# Side-chain swaps in a nanobody designed against a Streptomyces peptide carrier protein

The target was a peptide carrier protein from Streptomyces, possibly a single domain of it: MAHPGSDPITLEELENWLIARVGEYVPDLEEAVDPHQELGEYGLDSVAVVAFTADVEDWLGVQVEPTAVWDHPTIAQLAKFLLEGRDQAGTA

The starting nanobody, numbered sequentially along its chain, was: EVQLVESGGGLVQPGGSLTLSCAASGFTVSENYMAWYRQAPGKKRELVAGISKSGRTKYMDSVKGRFTISRDNAKNSVYLQMNSLRAEDTAVYYCAALIATSETFYRYWGQGTLVTVSS

Predicted starting complex, target first:
């Protein structure tokens, strides 16, 4: 069924949103976040990664396991995981 | 059916204040990310303010300290208090909700409400 007045989130939009959230935890970012670079290389320690994951869950309104960033440590991998999870849930 | 209805826009002088309201139906405001966007003529639609499921707020830099997003869960509504308005705040303001479905994430939009800041 069509959803008038709505649009689905694309992979690129989800990546950009995630990148913006990283900015909350690395305020002195000297370069654009590369979606293929591991998040730990931007100076996010393990406590910050857990907080980031909770922030992602809070903003998206879905459950995100605290370990998801370790399993999918780049923006591209995490975004794909989050979006593909919805696709697979929708096929049930 | 998901529905967002904005109200409260109008003509206001620089330095003035307006409160925008967004009444939601078909979903629970407190369970979802809610946001206000705006679009000025000839510009891309941009995020103004957001409020998360837990109630955390975020603002674009140019509105920090002047605008406040809030919600009233009993009325299933979201608000944008706009103070110290400037000509640059002139835009159509849209309420938006990010809602996860079994298929994907959908961003739902209201119809928009026009805010004009002019002497």
């Amino acid at each position: 069924m069509a959803h008038p007045g709505s649009d689905p989130i694309t992979l690129e939009e989800l990546e950009n949103w995630l990148i913006a959230r990283v900015g909350e935890y690395v305020p002195d970012l000297e370069e654009a976040v590369d979606p293929h670079q591991e998040l730990g290389e931007y100076g996010l320690d393990s406590v910050a990664v857990v907080a980031f994951t909770a922030d992602v869950e809070d903003w998206l309104g879905v459950q995100v396991e605290p370990t998801a960033v370790w399993d999918h440590p780049t923006i591209a991998q995490l975004a794909k995981f989050l979006l593909e999870g919805r696709d697979q849930a929708g096929t049930a | 059916e998901v529905q967002l209805v904005e109200s409260g826009g109008g003509l206001v002088q620089p330095g003035g204040s307006l409160t925008l309201s967004c009444a939601a139906s078909g979903f629970t405001v407190s369970e979802n990310y809610m946001a206000w966007y705006r679009q000025a003529p000839g510009k891309k639609r941009e995020l103004v303010a957001g409020i998360s499921k837990s109630g955390r707020t975020k603002y674009m830099d140019s509105v920090k300290g002047r605008f406040t997003i809030s919600r009233d869960n009993a009325k299933n509504s979201v608000y944008l208090q706009m103070n110290s308005l400037r000509a640059e705040d002139t835009a159509v303001y849209y309420c938006a909700a990010l809602i996860a479905t079994s298929e994907t994430f959908y961003r739902y939009w209201g119809q928009g409400t026009l805010v004009t800041v002019s002497s």

All structures and binding effects described here were predicted computationally, and none is an experimental result.

## Trial 1: Tyr33→Leu/Ala100→Ser

The binder's Tyr33, in CDR1, rested against target Trp59, while Ala100, in CDR3, grazed target Leu60 and Val62. With leucine and serine in their places, predicted affinity was essentially unchanged, and the starting design remained the current lead. Leucine still met target Trp59, suggesting that this contact did not require an aromatic partner.

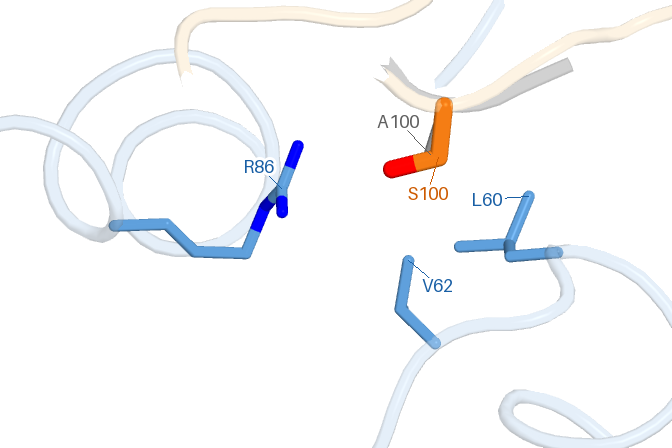
Ala100→Ser is shown with the old side chain in gray, the new one in orange, and target Leu60, Val62 and Arg86 in blue. These views use one predicted model apiece and draw its polar contacts as dashes; the text counts only contacts that most of the models share.

## Trial 2: Ser52→Asp/Ala100→Val/Phe105→Trp

Alongside Ala100, this trial changed CDR2's Ser52, which hydrogen-bonded to target Asp58, and CDR3's Phe105, which lay in a hydrophobic patch formed by target Ile9, Leu60, Val62 and Leu83. The variant scored far below the current lead and could not be placed reliably on the target. Repulsion between aspartates and crowding of the patch were both plausible causes.

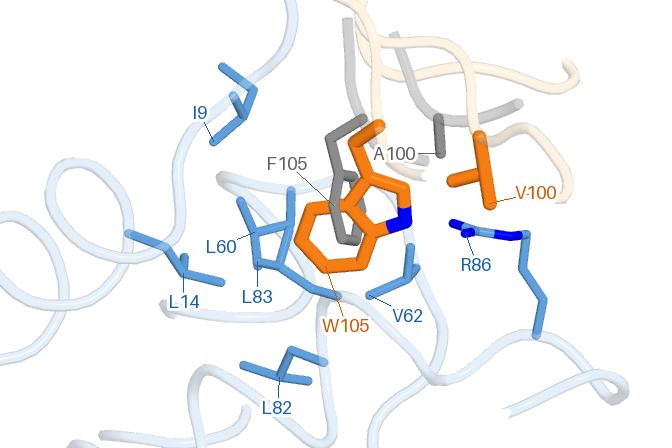
Phe105→Trp and Ala100→Val appear with target Ile9, Leu14, Leu60, Val62, Leu82, Leu83 and Arg86.

## Trial 3: Tyr33→Arg/Ser102→Leu/Tyr106→Asn

Binder Tyr33 contacted target Trp59; in CDR3, Ser102 brushed target Arg86 and Tyr106 lay against target Asp7 and Pro8. Replacing all three was expected to hurt binding. No dependable model of the complex emerged, so the loss of both aromatic surfaces was only a possible explanation.

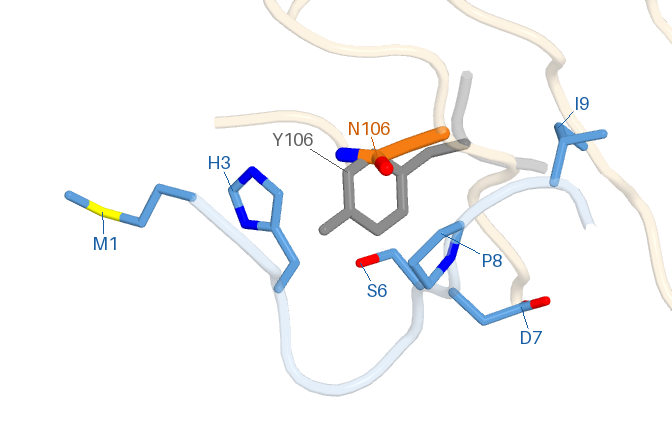
Tyr106→Asn is shown among target residues including His3, Ser6, Asp7 and Pro8.

## Trial 4: Lys53→Arg/Ser102→Glu

Lys53, in CDR2, leaned on target Asp58 and shared a backbone hydrogen bond with it, whereas binder Ser102 was peripheral. The double swap scored level with the current lead and was not kept. Arg53 hydrogen-bonded to the backbone of target Glu57 and reached Gly61, and binder Arg56 gained a salt bridge to target Asp58. Glu102 only skimmed the target. New contacts thus did not guarantee a predicted gain.

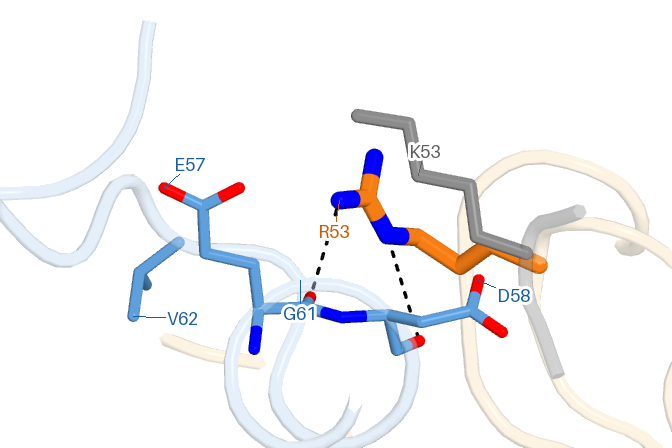
Lys53→Arg is drawn beside target Glu57, Asp58, Gly61 and Val62.

## Trial 5: Ala100→Phe

Binder Ala100, at the fringe of target Leu60 and Val62, was changed alone to phenylalanine. Predicted affinity decreased, and the binder's placement became uncertain. Since serine had been tolerated in trial 1, the position probably lacked room for a large ring, however hydrophobic its surroundings.

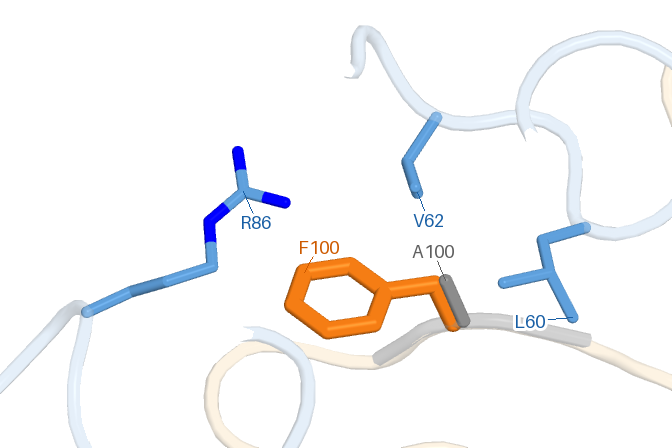
Ala100→Phe appears with target Leu60, Val62 and Arg86.

## Trial 6: Lys53→Arg/Phe105→Ile

Arginine again replaced binder Lys53 beside target Asp58, and isoleucine replaced Phe105 in the target's hydrophobic patch. The variant scored above the starting design and became the current lead.

Ile105 kept the same hydrophobic partners and a backbone hydrogen bond to target Ile9. Arg53 hydrogen-bonded to target Glu57 and Asp58, and binder Arg56 again bridged to that aspartate. The branched side chain may have suited the patch, or CDR2 may have settled more closely onto the acidic helix; the paired swap did not separate these effects.

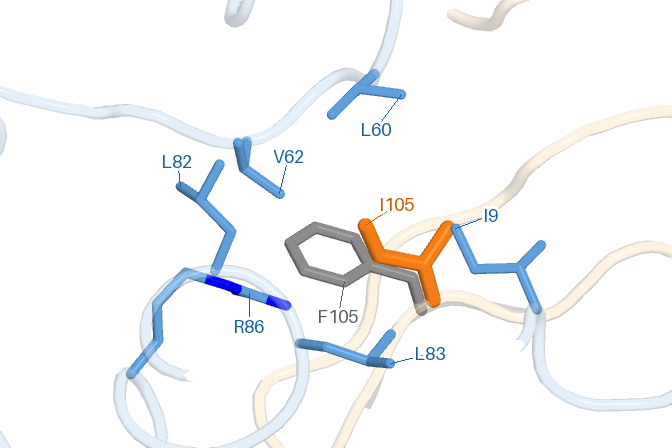
Phe105→Ile is shown with target Ile9, Leu60, Val62, Leu82, Leu83 and Arg86.

## Trial 7: Thr104→Gly

Thr104, in CDR3, hydrogen-bonded to the backbone of target Leu83. Removing its side chain increased predicted affinity, and the swap was carried forward. Gly104 made only glancing contact with target Leu83 and Arg86, but its neighbor Glu103 gained a hydrogen bond to target His3. Glycine's backbone freedom may have allowed a loop shape worth more than the lost bond.

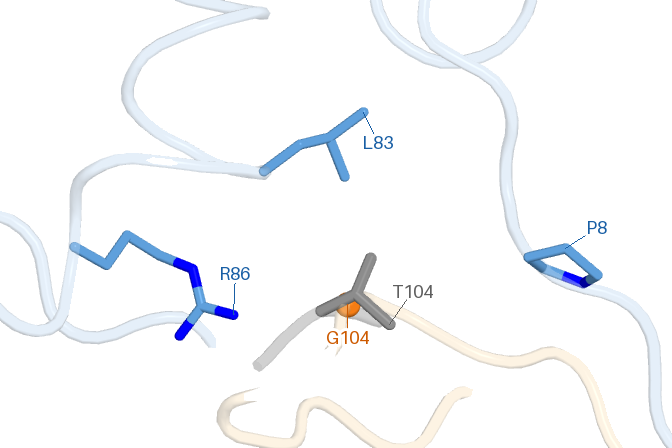
Thr104→Gly is drawn with target Pro8, Leu83 and Arg86.

## Trial 8: Ile51→Met/Arg56→Trp

In CDR2, Ile51 scarcely reached target Trp59, while Arg56 lay against that ring and formed salt bridges with target Asp55 and Asp58. Together, the swaps were expected to hurt. Met51 had no consistent contact, and Trp56 rested on target Arg21 instead. Losing a positive charge opposite the aspartates was the likely cost, although binder Ser52 and Lys58 also lost touch with target Trp59.

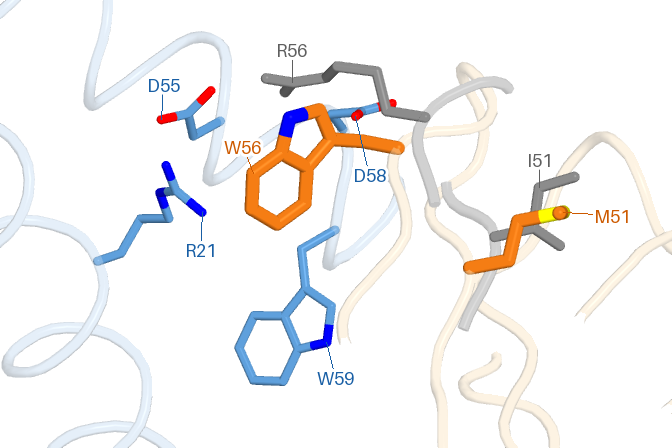
Arg56→Trp and Ile51→Met appear with target Arg21, Asp55, Asp58 and Trp59.

## Trial 9: Arg56→Val/Gly104→Asp

Valine replaced the binder's salt-bridging Arg56, and aspartate replaced Gly104 near target Leu83 and Arg86. Predicted affinity decreased sharply. Val56 still touched target Trp59 but could not pair with the aspartates, and the bond from binder Glu103 to target His3 disappeared. Lost charge pairing and a less pliable loop probably outweighed a new salt bridge from binder Lys58 to target Glu24.

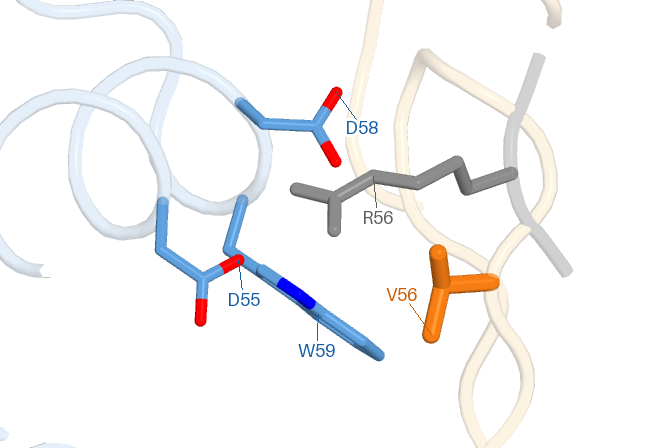
Arg56→Val is shown beside target Asp55, Asp58 and Trp59.

## Trial 10: Tyr106→Ile

In the current lead, Tyr106 spanned His3, Ser6 and Pro8 near the target's N-terminus. The isoleucine variant scored below it. Ile106 retained only target Pro8, and binder Glu103 and Tyr108 both lost hydrogen bonds to target His3. The penalty may have come from this wider loosening more than from the missing ring itself.

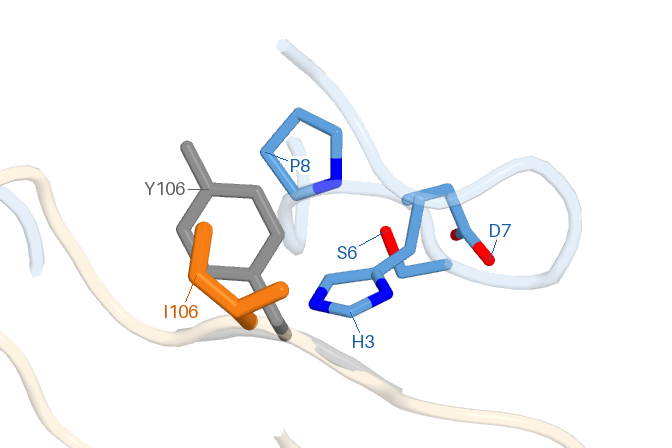
Tyr106→Ile is drawn with target His3, Ser6, Asp7 and Pro8.

## Trial 11: Thr28→Ala/Tyr33→Ser/Lys58→Arg

Thr28, in CDR1, had no lasting contact with the target, whereas binder Tyr33 and CDR2's Lys58 both touched target Trp59. The combination was expected to help and became the current lead.

Ala28 remained uninvolved. Ser33 stayed against target Trp59 and added a hydrogen bond to its backbone. Binder Arg58 formed salt bridges with target Glu24 and Asp55 while contacting Trp59 and the like-charged Arg21. Its broad guanidinium group plausibly gained more from the acids than it paid in repulsion, though no swap was tested alone. Binder Arg56, meanwhile, gave up target Asp58 and Trp59 but kept Asp55.

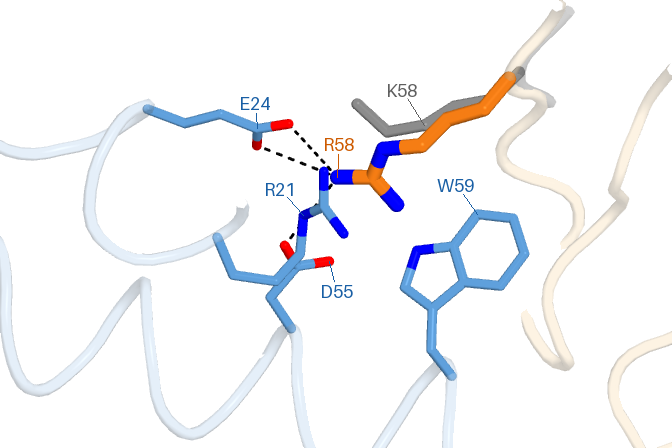
Lys58→Arg appears with target Arg21, Glu24, Asp55 and Trp59.

## Trial 12: Ile105→Phe

Binder Ile105, seated among target Ile9, Leu60, Val62 and Leu83, was returned to phenylalanine. Predicted affinity hardly moved, and isoleucine was retained. The ring preserved those contacts and also reached target Arg86. The patch apparently accepted either residue in this background, which cautioned against crediting trial 6 to isoleucine alone.

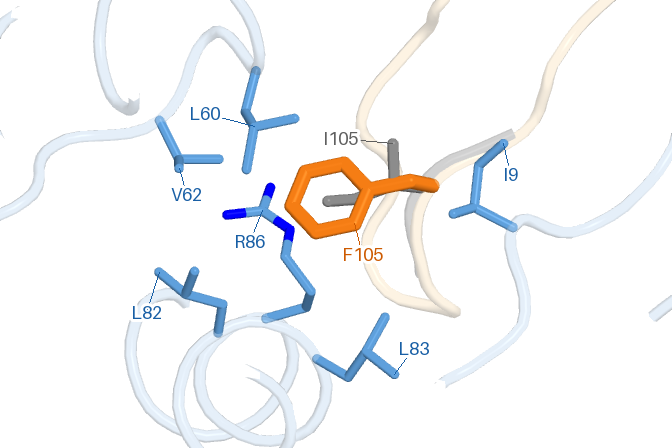
Ile105→Phe is shown with target Ile9, Leu60, Val62, Leu82, Leu83 and Arg86.

## Trial 13: Arg53→Ser/Arg107→Tyr

Binder Arg53 engaged target Glu57, Asp58 and Gly61. Arg107, in CDR3, formed a salt bridge with target Glu13, lay along Ile9 and shared a backbone hydrogen bond with Asp7. Without these arginines, the design scored far below the current lead. Ser53 still bonded to target Asp58, and Tyr107 kept target Asp7 and Ile9, but the salt bridge was gone. Removing positive charge opposite an acidic surface was the probable cause.

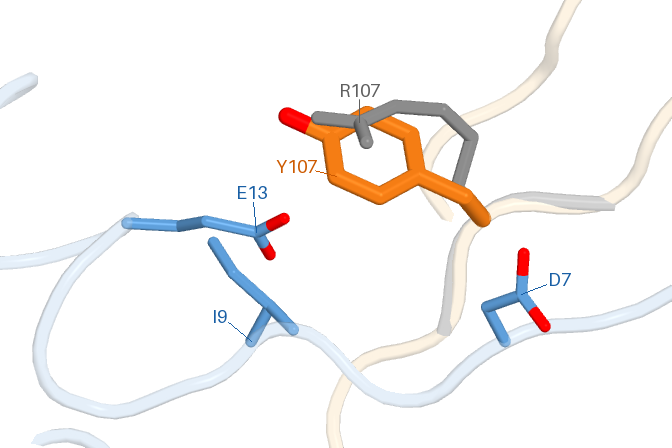
Arg107→Tyr is drawn beside target Asp7, Ile9 and Glu13.

## Trial 14: Glu103→Thr/Ile105→Phe/Arg107→Phe

Within CDR3, Glu103 bonded to target His3, Ile105 occupied the hydrophobic patch, and Arg107 paired with target Glu13. These swaps were expected to hurt considerably. Both polar interactions vanished, as did a hydrogen bond from binder Trp109 to target Asp7. Because Ile105→Phe alone had been neutral, suspicion fell on the other swaps, particularly the repeated loss of Arg107.

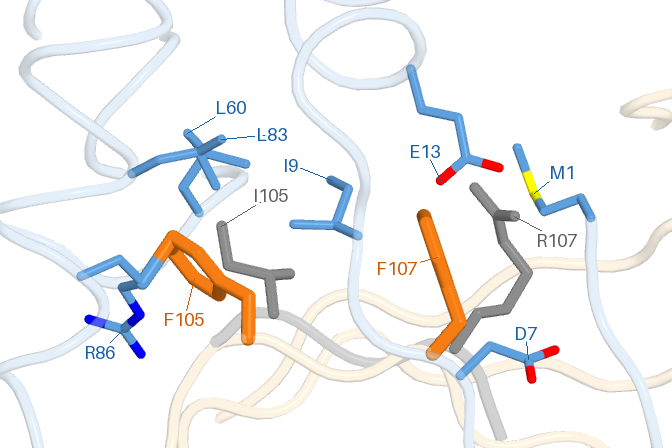
Ile105→Phe and Arg107→Phe appear among target residues including Asp7, Ile9, Glu13, Leu60 and Arg86.

## Trial 15: Ser52→Met/Arg107→Leu

Hydrophobic residues replaced binder Ser52 and Arg107, the polar partners of target Asp58 and Glu13, respectively. A large decrease in predicted affinity followed. Met52 touched target Asp58 and Trp59 without hydrogen bonding, and Leu107 kept only the backbone bond to target Asp7. Nonpolar contact seemed a poor substitute for satisfying those carboxylates.

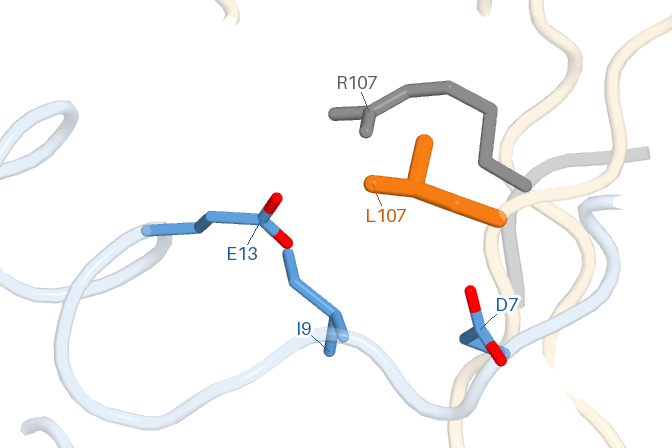
Arg107→Leu is shown with target Asp7, Ile9 and Glu13.

## Trial 16: Ser52→Thr/Ile105→Arg/Arg107→Asn

This trial altered binder Ser52 at target Asp58, binder Ile105 in the hydrophobic patch, and binder Arg107 at target Glu13. The result scored far below the current lead, with no trustworthy arrangement of the complex. Placing a charge among nonpolar residues while removing one from a salt bridge was a reasonable, but unconfirmed, explanation.

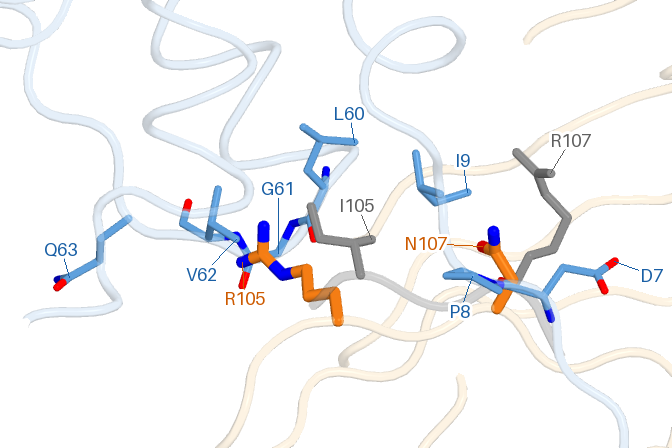
Ile105→Arg and Arg107→Asn are overlaid on the earlier design's pose, near target residues including Asp7, Ile9, Leu60 and Val62.

## Trial 17: Ser52→His/Arg58→Tyr/Tyr108→Phe

Binder Ser52 hydrogen-bonded to target Asp58, binder Arg58 bridged target Glu24 and Asp55, and CDR3's Tyr108 hydrogen-bonded to target His3. Predicted affinity decreased when all three were swapped. His52 and Phe108 stayed in contact but lost their hydrogen bonds, while Tyr58 found no stable partner. The cost probably lay among these polar losses, though it could not be apportioned.

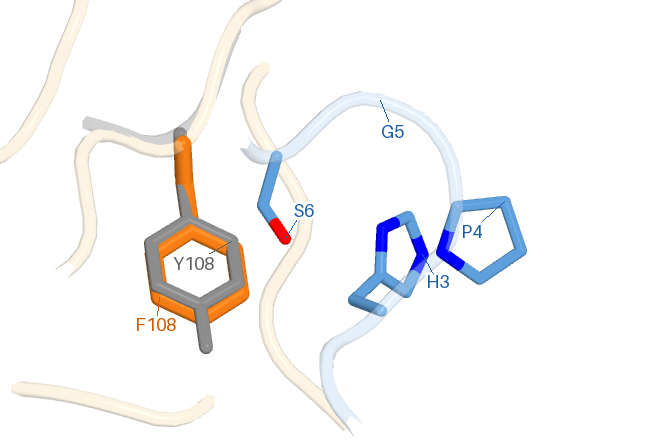
Tyr108→Phe is drawn with target His3, Pro4, Gly5 and Ser6.

## Trial 18: Tyr106→Ile

Binder Tyr106, still covering target His3, Ser6 and Pro8, was again changed to isoleucine, now with the swaps of trial 11 present. The variant scored about even with the current lead and was not adopted. Ile106 again touched only target Pro8, but the neighboring hydrogen bonds to target His3 survived, and binder Arg107 gained a salt bridge to target Asp7. This may explain the contrast with trial 10.

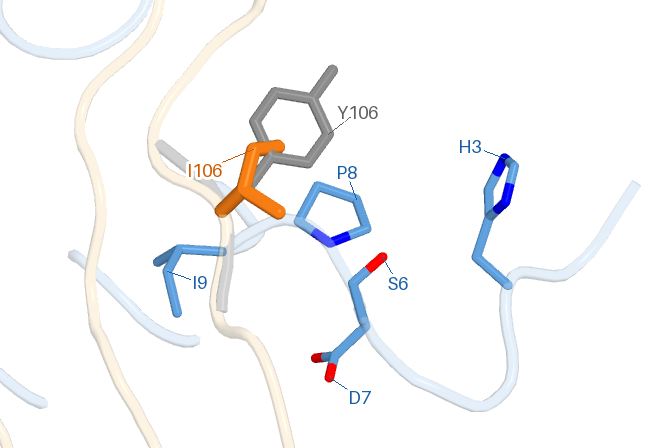
Tyr106→Ile appears with target His3, Ser6, Asp7, Pro8 and Ile9.

## Trial 19: Arg58→Tyr/Tyr106→His

Tyrosine replaced binder Arg58, the partner of target Glu24 and Asp55, and histidine replaced Tyr106 along the target's N-terminal segment. The pair was expected neither to help nor to hurt, leaving the current lead in place. Tyr58 lay against target Trp17, Arg21 and Trp59, and His106 against target Asp7 and Pro8. This packing, with a new hydrogen bond from binder Tyr37 to target Glu13, may have offset the lost salt bridges.

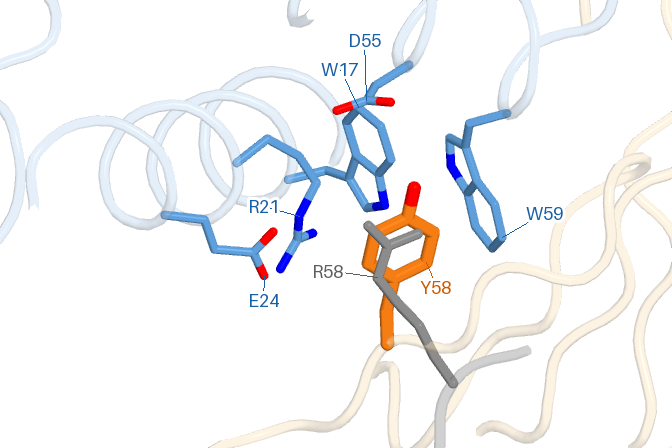
Arg58→Tyr is shown with target Trp17, Arg21, Glu24, Asp55 and Trp59.

## The final design: Thr28→Ala/Tyr33→Ser/Lys53→Arg/Lys58→Arg/Thr104→Gly/Phe105→Ile

The best design overall combined the swaps of trials 6, 7 and 11. It scored far above the starting nanobody, and its interface was predicted with moderate confidence.

Its sequence was: EVQLVESGGGLVQPGGSLTLSCAASGFAVSENSMAWYRQAPGKKRELVAGISRSGRTRYMDSVKGRFTISRDNAKNSVYLQMNSLRAEDTAVYYCAALIATSEGIYRYWGQGTLVTVSS

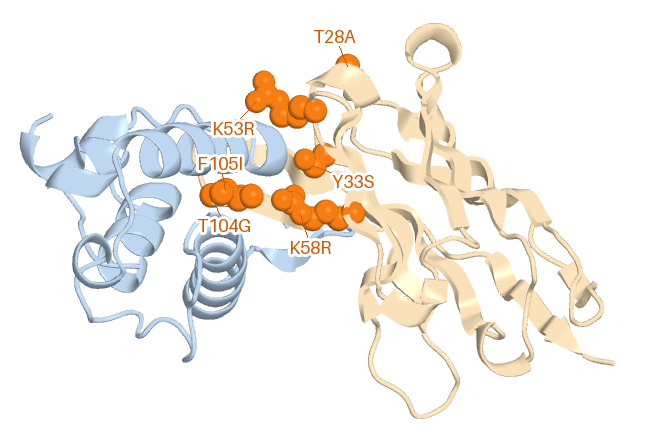
The final complex is shown with the target in pale blue, the binder in pale orange, and side chains that differ from the start as orange spheres.

## What the predictions favored

Opposite the target's acidic helix, the predictions favored small hydrogen-bonding residues and positive charges. Binder Ser52 and Ser54 engaged target Asp58, and binder Ser33 bonded to the backbone of target Trp59. Arginines at binder positions 53, 56 and 58 reached the backbone of target Glu57 and the carboxylates of Asp55 and Glu24. Position 58 also accepted tyrosine in one combination.

In CDR3, they favored isoleucine or phenylalanine at 105 for the hydrophobic patch, arginine at 107 for target Glu13, glycine at 104 and a small residue at 100. Backbone hydrogen bonds from binder residues 105, 107 and 109 held the target's N-terminal segment, supported by bonds from binder Glu103 and Tyr108 to target His3. Tyrosine was the safer choice at 106, where tolerance depended on context.

The changes to avoid were a bulky ring at binder position 100 and, less certainly, charge or tryptophan at 105 and replacement of Ser52, Arg56 or Arg107. These latter swaps were tested only in combinations, but every variant lacking Arg107 scored far below the current lead.